# Computed Interface Changes in an Antibody Fv Against a Bacterial Glutaredoxin Family Protein

An aspartate at the end of a β-strand is the most distinctive residue of this site, on a glutaredoxin family protein from bacteria. It leads into a loop with two more aspartates, so the antibody faces a patch of negative charge with nonpolar residues on either side. The structures and the effects on binding were both computed, by modelling each interface and scoring it; nothing was measured.

Target sequence: MTGSPHITFVTRDRCSICEDLHERVLAHTKRLGIDVVTVDVDTDPALLERYGHTVPVLLRADGTVLAAGRVSTPSLLVALVAAKRSNR

Starting antibody Fv, heavy chain (HC) and light chain (LC): VH: QVQLQQSGAELVRPGTSVKVSCKASGYIFNVHAMQWIKQRPGQGLEWIGVISLLLNTIDYNANFKGKATLTADKSSSIVYMQLSSLTSDDSAVYFCARISHDIKKPEMYWGQGTTLTVSS VL: DVVMTQTPLSLPVSLGDQASISCSSSQSIVNYYGISLLHWYLQKPGQSPKLLIYKASNRDSGVPDRFSGSGSGTYFTLKISRVEAEDLGVYFCSQSLKYPITFGGGTKLEIK

Predicted structure:
């Protein structure tokens, strides 16, 4: 219960680039000790409007975008390390 | 286990306001949304609006703009709905219901309901 | 607003009967990937609604397989293959594609 910092992975069912990034996010966040919450963009019209054109999206705890779309593993790792170093 | 515990029944006079609470537990509060739904006796269900804890946004049914105000206290995991300028048409059972953003389990958990009676 | 129309309003049955409830929407409730955002709930007397079927045809955890949902686009059906006493109550359909979230008027499943 004490791991309040997290990142949010905004994704969609039946989306191949989403599935690929999701696997890499889970693997690297586990290694880095970062909690991840996975969110389905299609569960809420407001999520769909904001992120429906840009999934997959990785968000900081404050809701700002860490990474979006097709993300290379090096870029993903840079983003995750930056997120871990922030206050969130 | 997701639990939504609503505040107790209210008996109030017309023209006043009331604030109903919905305490959430068993999940990460800040990454989901909470909606409110009205059910009058023998009537269907009316969606009042939603507060998104993920997006920090509020959306209202046009029929409830000016009537309902949604707020949240993230530190205590409580969502509030205030109803103003009460009339007998506001007498109903009010439910909070979580909108789950979980891709694998888009479950809808509902509170037990809060009965509001507005009488003169 | 998406108008949800549900029929019948009342469905008297004998235990063991098959029951069928229909729900239609005033416009398509299909998302970009072809998934119908149509859900079915059962509300028993004195209780809050409980989810039975989500995304037209998926049973929620713990829901018996005698419940099945079908349909797509604008027309949907909930079927109960053999009605049991625990199935009695009011059934609602709901769409979640667009705000405001809207519900069908309900179908009361009751004993003849």
């Amino acid at each position: 219960m004490t791991g309040s910092p997290h990142i949010t992975f905004v994704t969609r069912d039946r989306c191949s680039i989403c599935e690929d990034l999701h696997e890499r996010v889970l693997a690297h966040t586990k290694r880095l000790g970062i909690d991840v919450v996975t969110v389905d963009v299609d569960t809420d019209p407001a999520l769909l409007e904001r992120y429906g054109h840009t999934v997959p999206v990785l968000l900081r705890a404050d809701g700002t975008v860490l990474a979006a779309g097709r993300v290379s593993t090096p870029s993903l790792l840079v983003a995750l390390v930056a997120a871990k170093r922030s206050n969130r | 286990q997701v639990q939504l515990q609503q505040s107790g029944a209210e008996l109030v006079r017309p023209g006043t306001s009331v604030k109903v609470s919905c305490k959430a537990s068993g999940y990460i509060f800040n990454v989901h949304a909470m909606q409110w739904i009205k059910q009058r006796p023998g009537q269907g269900l009316e969606w009042i609006g939603v507060i998104s804890l993920l997006l920090n946004t509020i959306d209202y049914n046009a029929n409830f703009k000016g009537k309902a105000t949604l707020t949240a206290d993230k530190s205590s995991s409580i969502v509030y709905m205030q109803l103003s300028s009460l009339t007998s048409d506001d007498s109903a059972v009010y439910f909070c219901a979580r909108i789950s953003h979980d891709i694998k389990k888009p479950e809808m958990y509902w509170g037990q309901g809060t009965t509001l009676t507005v009488s003169s | 607003d998406v108008v949800m129309t549900q029929t019948p309003l009342s469905l008297p049955v004998s235990l063991g009967d098959q029951a069928s409830i229909s729900c239609s929407s005033s416009q398509s409730i299909v998302n970009y990937y072809g998934i119908s955002l149509l859900h079915w709930y059962l509300q028993k007397p004195g209780q809050s609604p409980k989810l039975l079927i989500y995304k037209a045809s998926n049973r929620d955890s713990g829901v018996p397989d005698r419940f099945s949902g079908s349909g797509s686009g604008t027309y949907f059906t909930l079927k109960i293959s053999r009605v049991e006493a625990e199935d009695l109550g009011v059934y609602f359909c709901s769409q979640s594609l667009k705000y405001p979230i809207t519900f069908g008027g309900g179908t009361k499943l009751e004993i003849k």

The aspartate is target D40, and the loop carries target D42 and D44. Residues are numbered sequentially along each chain. In the starting model, HC H101 lay over target V39, D44 and L47, hydrogen-bonded to T43, and paired with D40 backbone to backbone. LC K55 formed a salt bridge with D40. HC V31, L54 and L55 covered nonpolar target surface, while LC Y33 and Y99 lay against the arginine loop (R12, R14) and P45 respectively.

## LC Y33->F/L97->S/Y99->G

This triple mutant, with all three swaps in the light-chain loops, was a poorer predicted binder than the starting design, which remained the working design. LC Y99 had hydrogen-bonded to target D44 and packed on P45; G99 only grazed P45, probably because glycine has no side chain to offer. LC F33 kept R12 and reached C15, but lost R14, including a backbone hydrogen bond. LC S97, like L97, made only faint contact. The three effects cannot be separated.

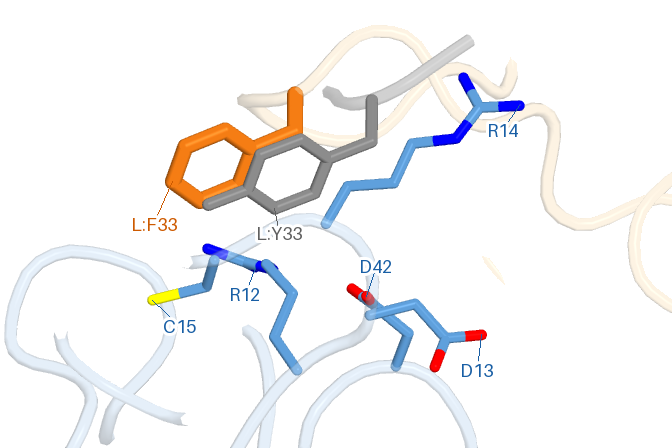
LC Y33->F, with the old side chain in gray, the new one in orange and target residues R12, D13, R14, C15 and D42 in blue. Only one of the repeated predictions is pictured each time, with dashes for its possible hydrogen bonds; the text follows the consensus of the predictions, so the two can differ.

## HC V31->L

Lengthening this CDR-H1 side chain left predicted binding essentially unchanged, and the swap was not carried forward. HC V31 packed on target H6 and V37; L31 kept V37 but lost H6. Both side chains are nonpolar, which may be why the exchange was nearly neutral.

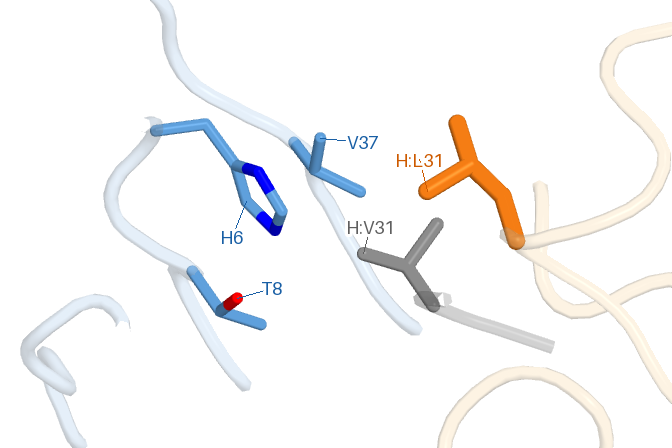
HC V31->L beside target residues H6, T8 and V37.

## HC H101->Y

For this single swap in CDR-H3, the predicted effect was positive, and Y101 entered the working design. The tyrosine kept the histidine's packing on target V39, D44 and L47 and its backbone pairing with D40. What changed was the side chain's hydrogen bond, which moved from T43 to D44. A plausible reason is that tyrosine combines a larger aromatic surface with a hydroxyl that can bond to an acid.

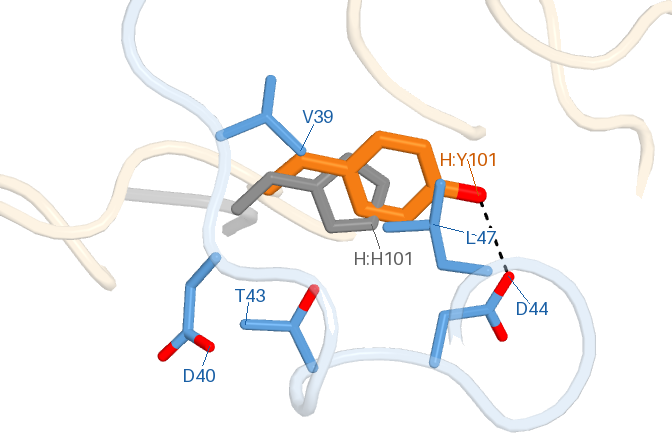
HC H101->Y beside target residues V39, D40, T43, D44 and L47.

## HC D102->N

Next to the new tyrosine, this swap gave a poorer predicted binder, and D102 was kept. HC D102 had only grazed target T38, whereas N102 formed a hydrogen bond with D40. Elsewhere, HC I28 gained packing on H6 and V37, and HC L54 moved from V39 to L59. The contacts do not clearly explain the loss, since the swap itself added a bond.

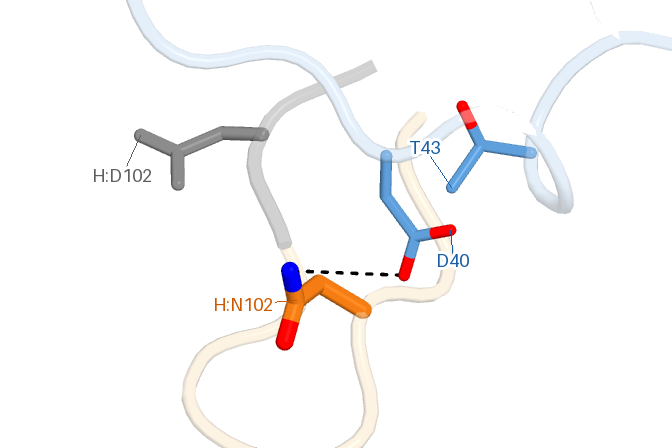
HC D102->N, with the old binder laid onto the new pose, beside target residues D40 and T43.

## LC K55->S/L97->W/Y99->K

The predicted effect of these three light-chain swaps was negative, and the working design stood. LC K55 lost its salt bridge with target D40, as expected of an uncharged serine. LC K99 only brushed D44, where Y99 had hydrogen-bonded to it and packed on P45 and A46. LC W97 made slight contact with D42. The whole pose also shifted, and HC Y101 lost its bond to D44, so no single swap can be blamed.

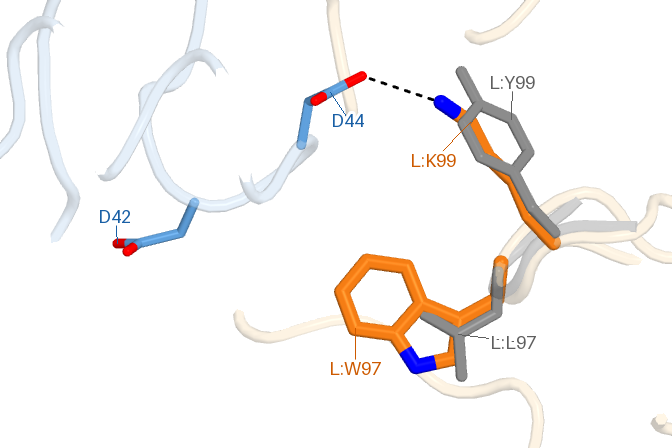
LC Y99->K and L97->W, with the old binder laid onto the new pose, beside target residues D42 and D44.

## HC Y101->H with LC Y32->R/Y99->K

Restoring the histidine alongside two basic light-chain swaps produced a much poorer predicted binder, and none of the three was kept. HC H101 returned to bonding with target T43 and lost D44. LC R32 hydrogen-bonded to H53 and to the backbone of G52, but sat near R12, where like charges probably repelled. LC K99 kept P45 and gained a salt bridge with E49, yet lost the bond to D44. The new polar contacts evidently did not compensate, though the shares of the loss are unknown.

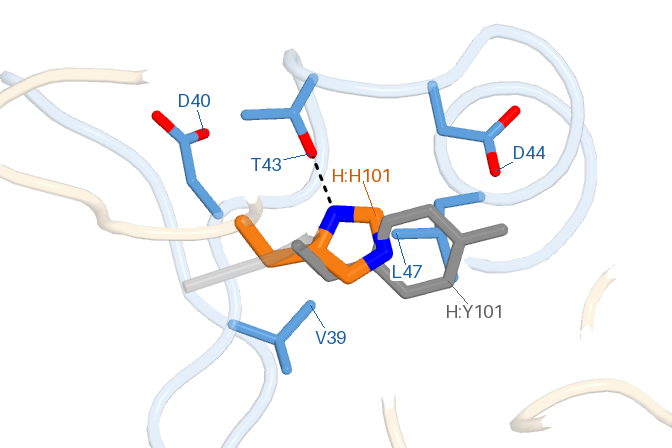
HC Y101->H beside target residues V39, D40, T43, D44 and L47.

## LC Y33->W

This larger aromatic left the prediction about level, so Y33 stayed. In the working design LC Y33 packed on target R12; W33 packed on R12, R14 and C15 and hydrogen-bonded to the backbone of D13. The wider contact brought no clear predicted gain, and the contacts do not show why.

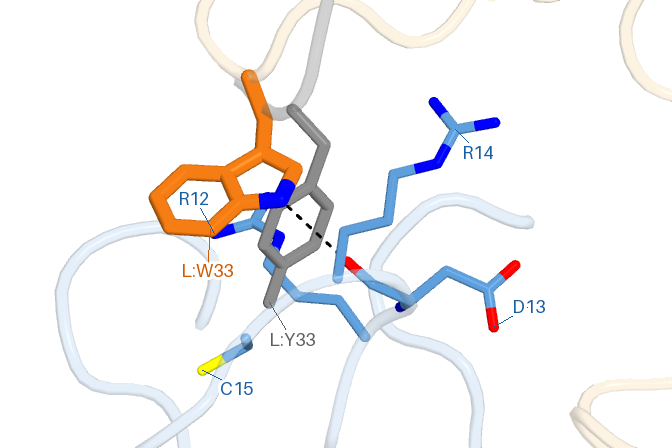
LC Y33->W, with the old binder laid onto the new pose, beside target residues R12, D13, R14 and C15.

## HC Y101->R/I103->L with LC Y32->W

Taken together, these swaps were predicted to bind about as well as the working design, which was retained. HC R101 kept the backbone pairing with target D40 and packed on T43, but gave up V39, D44 and L47. HC L103 lost a backbone bond with T38 and packed on T11, D13 and D40. LC W32, in place of a tyrosine that had only grazed H53, packed on L48, G52 and H53. This added aromatic surface may have offset losses in the heavy chain, but the mutant does not isolate it.

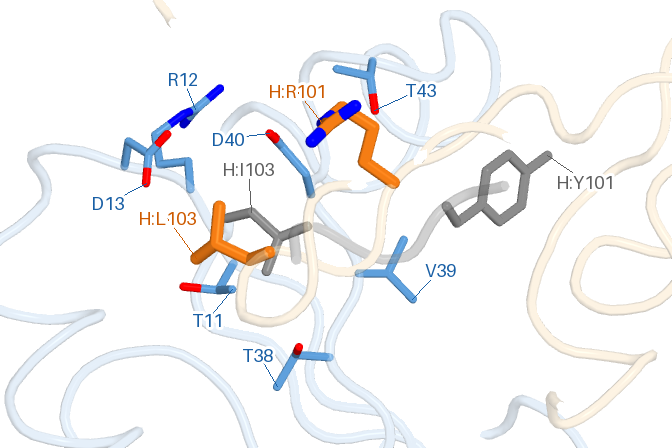
HC Y101->R and I103->L beside target residues T11, R12, D13, T38, V39, D40 and T43.

## LC L37->M

This modest swap in CDR-L1 made a better predicted binder, and M37 joined HC Y101 in the working design. LC L37 had only grazed target D42; M37 touched D42 and T43, still lightly. HC Y101 also gained packing on T43. These changes are small, and they only partly account for the improvement.

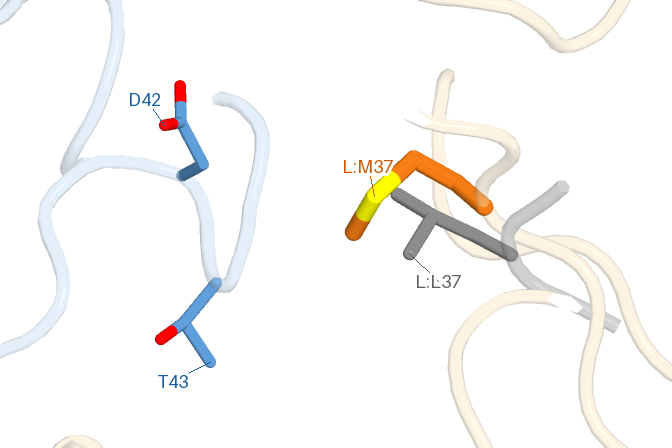
LC L37->M beside target residues D42 and T43.

## HC G26->I/V31->F/Y101->M

The predicted effect of this heavy-chain trio was strongly negative, and the working design was unchanged. HC M101 kept target V39 and the backbone pairing with D40, but lost T43, D44 and L47. Methionine has no hydroxyl, which fits the missing bond to D44. HC F31 lost its hold on V37, while residue 26 had no steady contact before or after. The blame remains shared.

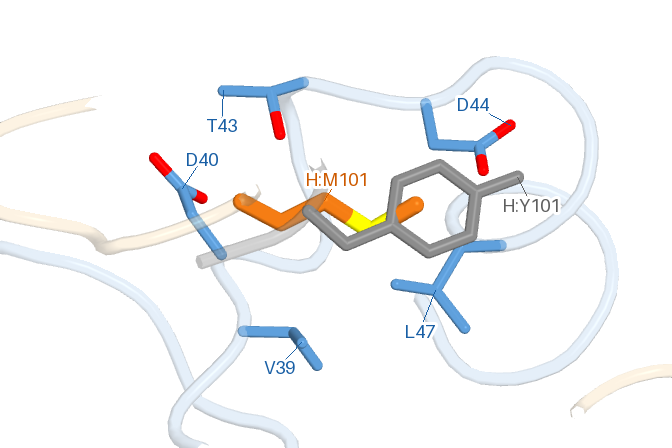
HC Y101->M beside target residues V39, D40, T43, D44 and L47.

## HC L54->F/Y101->I/I103->P

A far poorer predicted binder resulted from this set, and it was set aside. The model did not settle on a reliable placement, so no new contacts can be read. At stake were HC L54's packing on target V39, Y101's bond to D44 and I103's backbone bond with T38. Proline's restricted backbone may have been one problem, but the swaps were not tested apart.

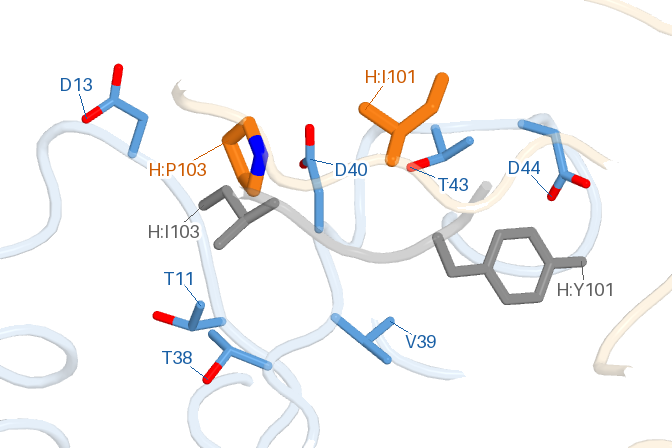
HC Y101->I and I103->P, with the mutant laid onto the earlier design's pose, beside target residues T11, D13, T38, V39, D40, T43 and D44.

## LC S36->E/M37->K/D60->E

Predicted binding barely moved with these charge-altering swaps, and M37 stayed in place. LC K37 hydrogen-bonded to the backbone of target D42 and T43, where M37 had made only light contact. Neither E36 nor E60 touched the target steadily. Any benefit from lysine near the acidic loop may have been offset by the added glutamate at 36, but this is uncertain.

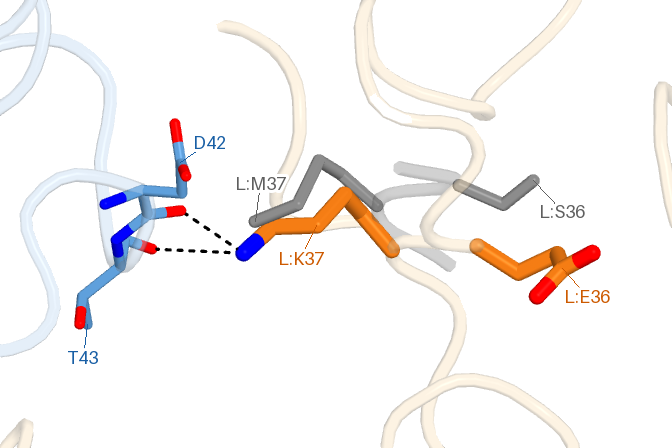
LC M37->K and S36->E beside target residues D42 and T43.

## HC D102->N with LC M37->Y/I101->Y

The predicted effect here was positive, and all three swaps were carried forward. LC Y37 hydrogen-bonded to the backbone of target D42, and LC Y101, replacing an isoleucine with no steady contact, packed on P45. HC N102 only grazed V37 and T38, while HC I103 lost its backbone bond with T38. The two tyrosines plausibly helped by adding aromatic surface and a polar group, but the gain belongs to the set.

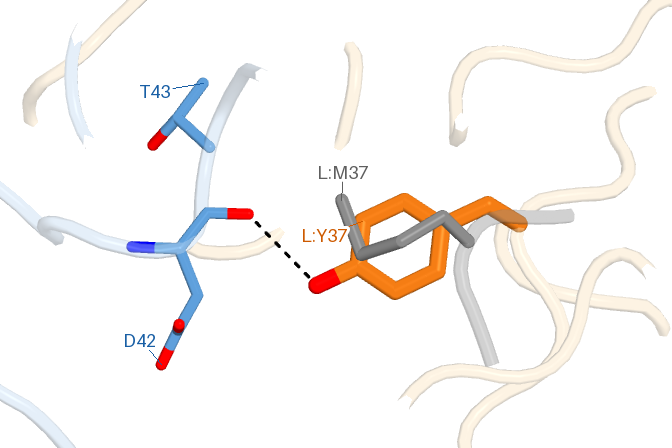
LC M37->Y beside target residues D42 and T43.

## HC S52->N

This single CDR-H2 swap gave a much poorer predicted binder, so S52 remained. HC S52 had no steady target contact; N52 grazed target D44 and A46. Other residues even gained packing, with HC I103 reaching T11 and R12 and LC Y37 reaching D42. The listed contacts therefore do not explain the large loss.

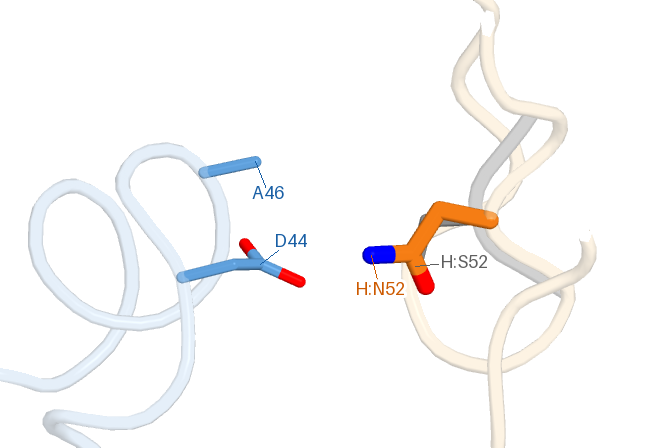
HC S52->N beside target residues D44 and A46.

## HC M108->E

Prediction placed this mutant level with the working design, and M108 was kept. Neither side chain touched the target steadily. Nearby, HC K104 formed a salt bridge with target D40 and LC Y99 packed on A46, but HC Y101 lost its bond to D44. These mixed changes fit a neutral result.

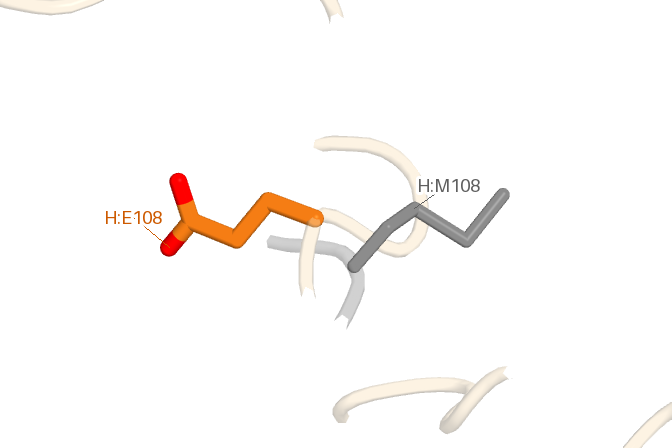
HC M108->E, with no target residue close enough to be drawn.

## The final design

The best predicted binder was the design carrying HC H101->Y/D102->N and LC L37->Y/I101->Y, far better by prediction than the start.

Final design, heavy and light chains: VH: QVQLQQSGAELVRPGTSVKVSCKASGYIFNVHAMQWIKQRPGQGLEWIGVISLLLNTIDYNANFKGKATLTADKSSSIVYMQLSSLTSDDSAVYFCARISYNIKKPEMYWGQGTTLTVSS VL: DVVMTQTPLSLPVSLGDQASISCSSSQSIVNYYGISYLHWYLQKPGQSPKLLIYKASNRDSGVPDRFSGSGSGTYFTLKISRVEAEDLGVYFCSQSLKYPYTFGGGTKLEIK

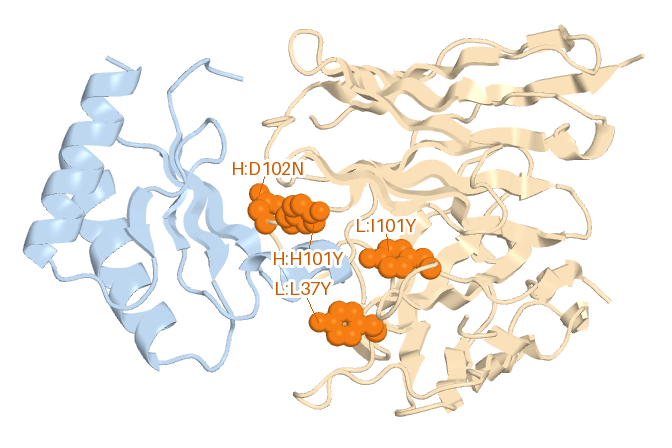
The whole final complex, with the target in pale blue, the binder in pale orange and the side chains that differ from the start as orange spheres.

## What this target wants from a binder

The predictions favored tyrosine at HC 101, where it packs on target V39, T43, D44 and L47 and bonds to D44. Its advantage over histidine was shown by a single swap; arginine, methionine and isoleucine were tried only in combinations, none of them better. Tyrosines at LC 37 and 101 also belonged to the best design, reaching D42 and P45, though their separate contributions are unknown.

LC Y99 is best left alone: every mutant that replaced it, with glycine or lysine, was predicted worse, always alongside other swaps. At LC 33, tyrosine and tryptophan were predicted about equal. The acidic patch suits a positive charge, as in LC K55 with D40 or HC K104 with D13 in the final model, but a basic residue near R12 is a risk.

HC 31, 54 and 55 supply nonpolar cover. Valine and leucine were interchangeable at HC 31, while phenylalanine at 31 or 54 appeared only in much poorer combinations. Asparagine at HC 52 should be avoided. At HC 102 it was unfavorable alone but acceptable in the final set, so its value depends on context.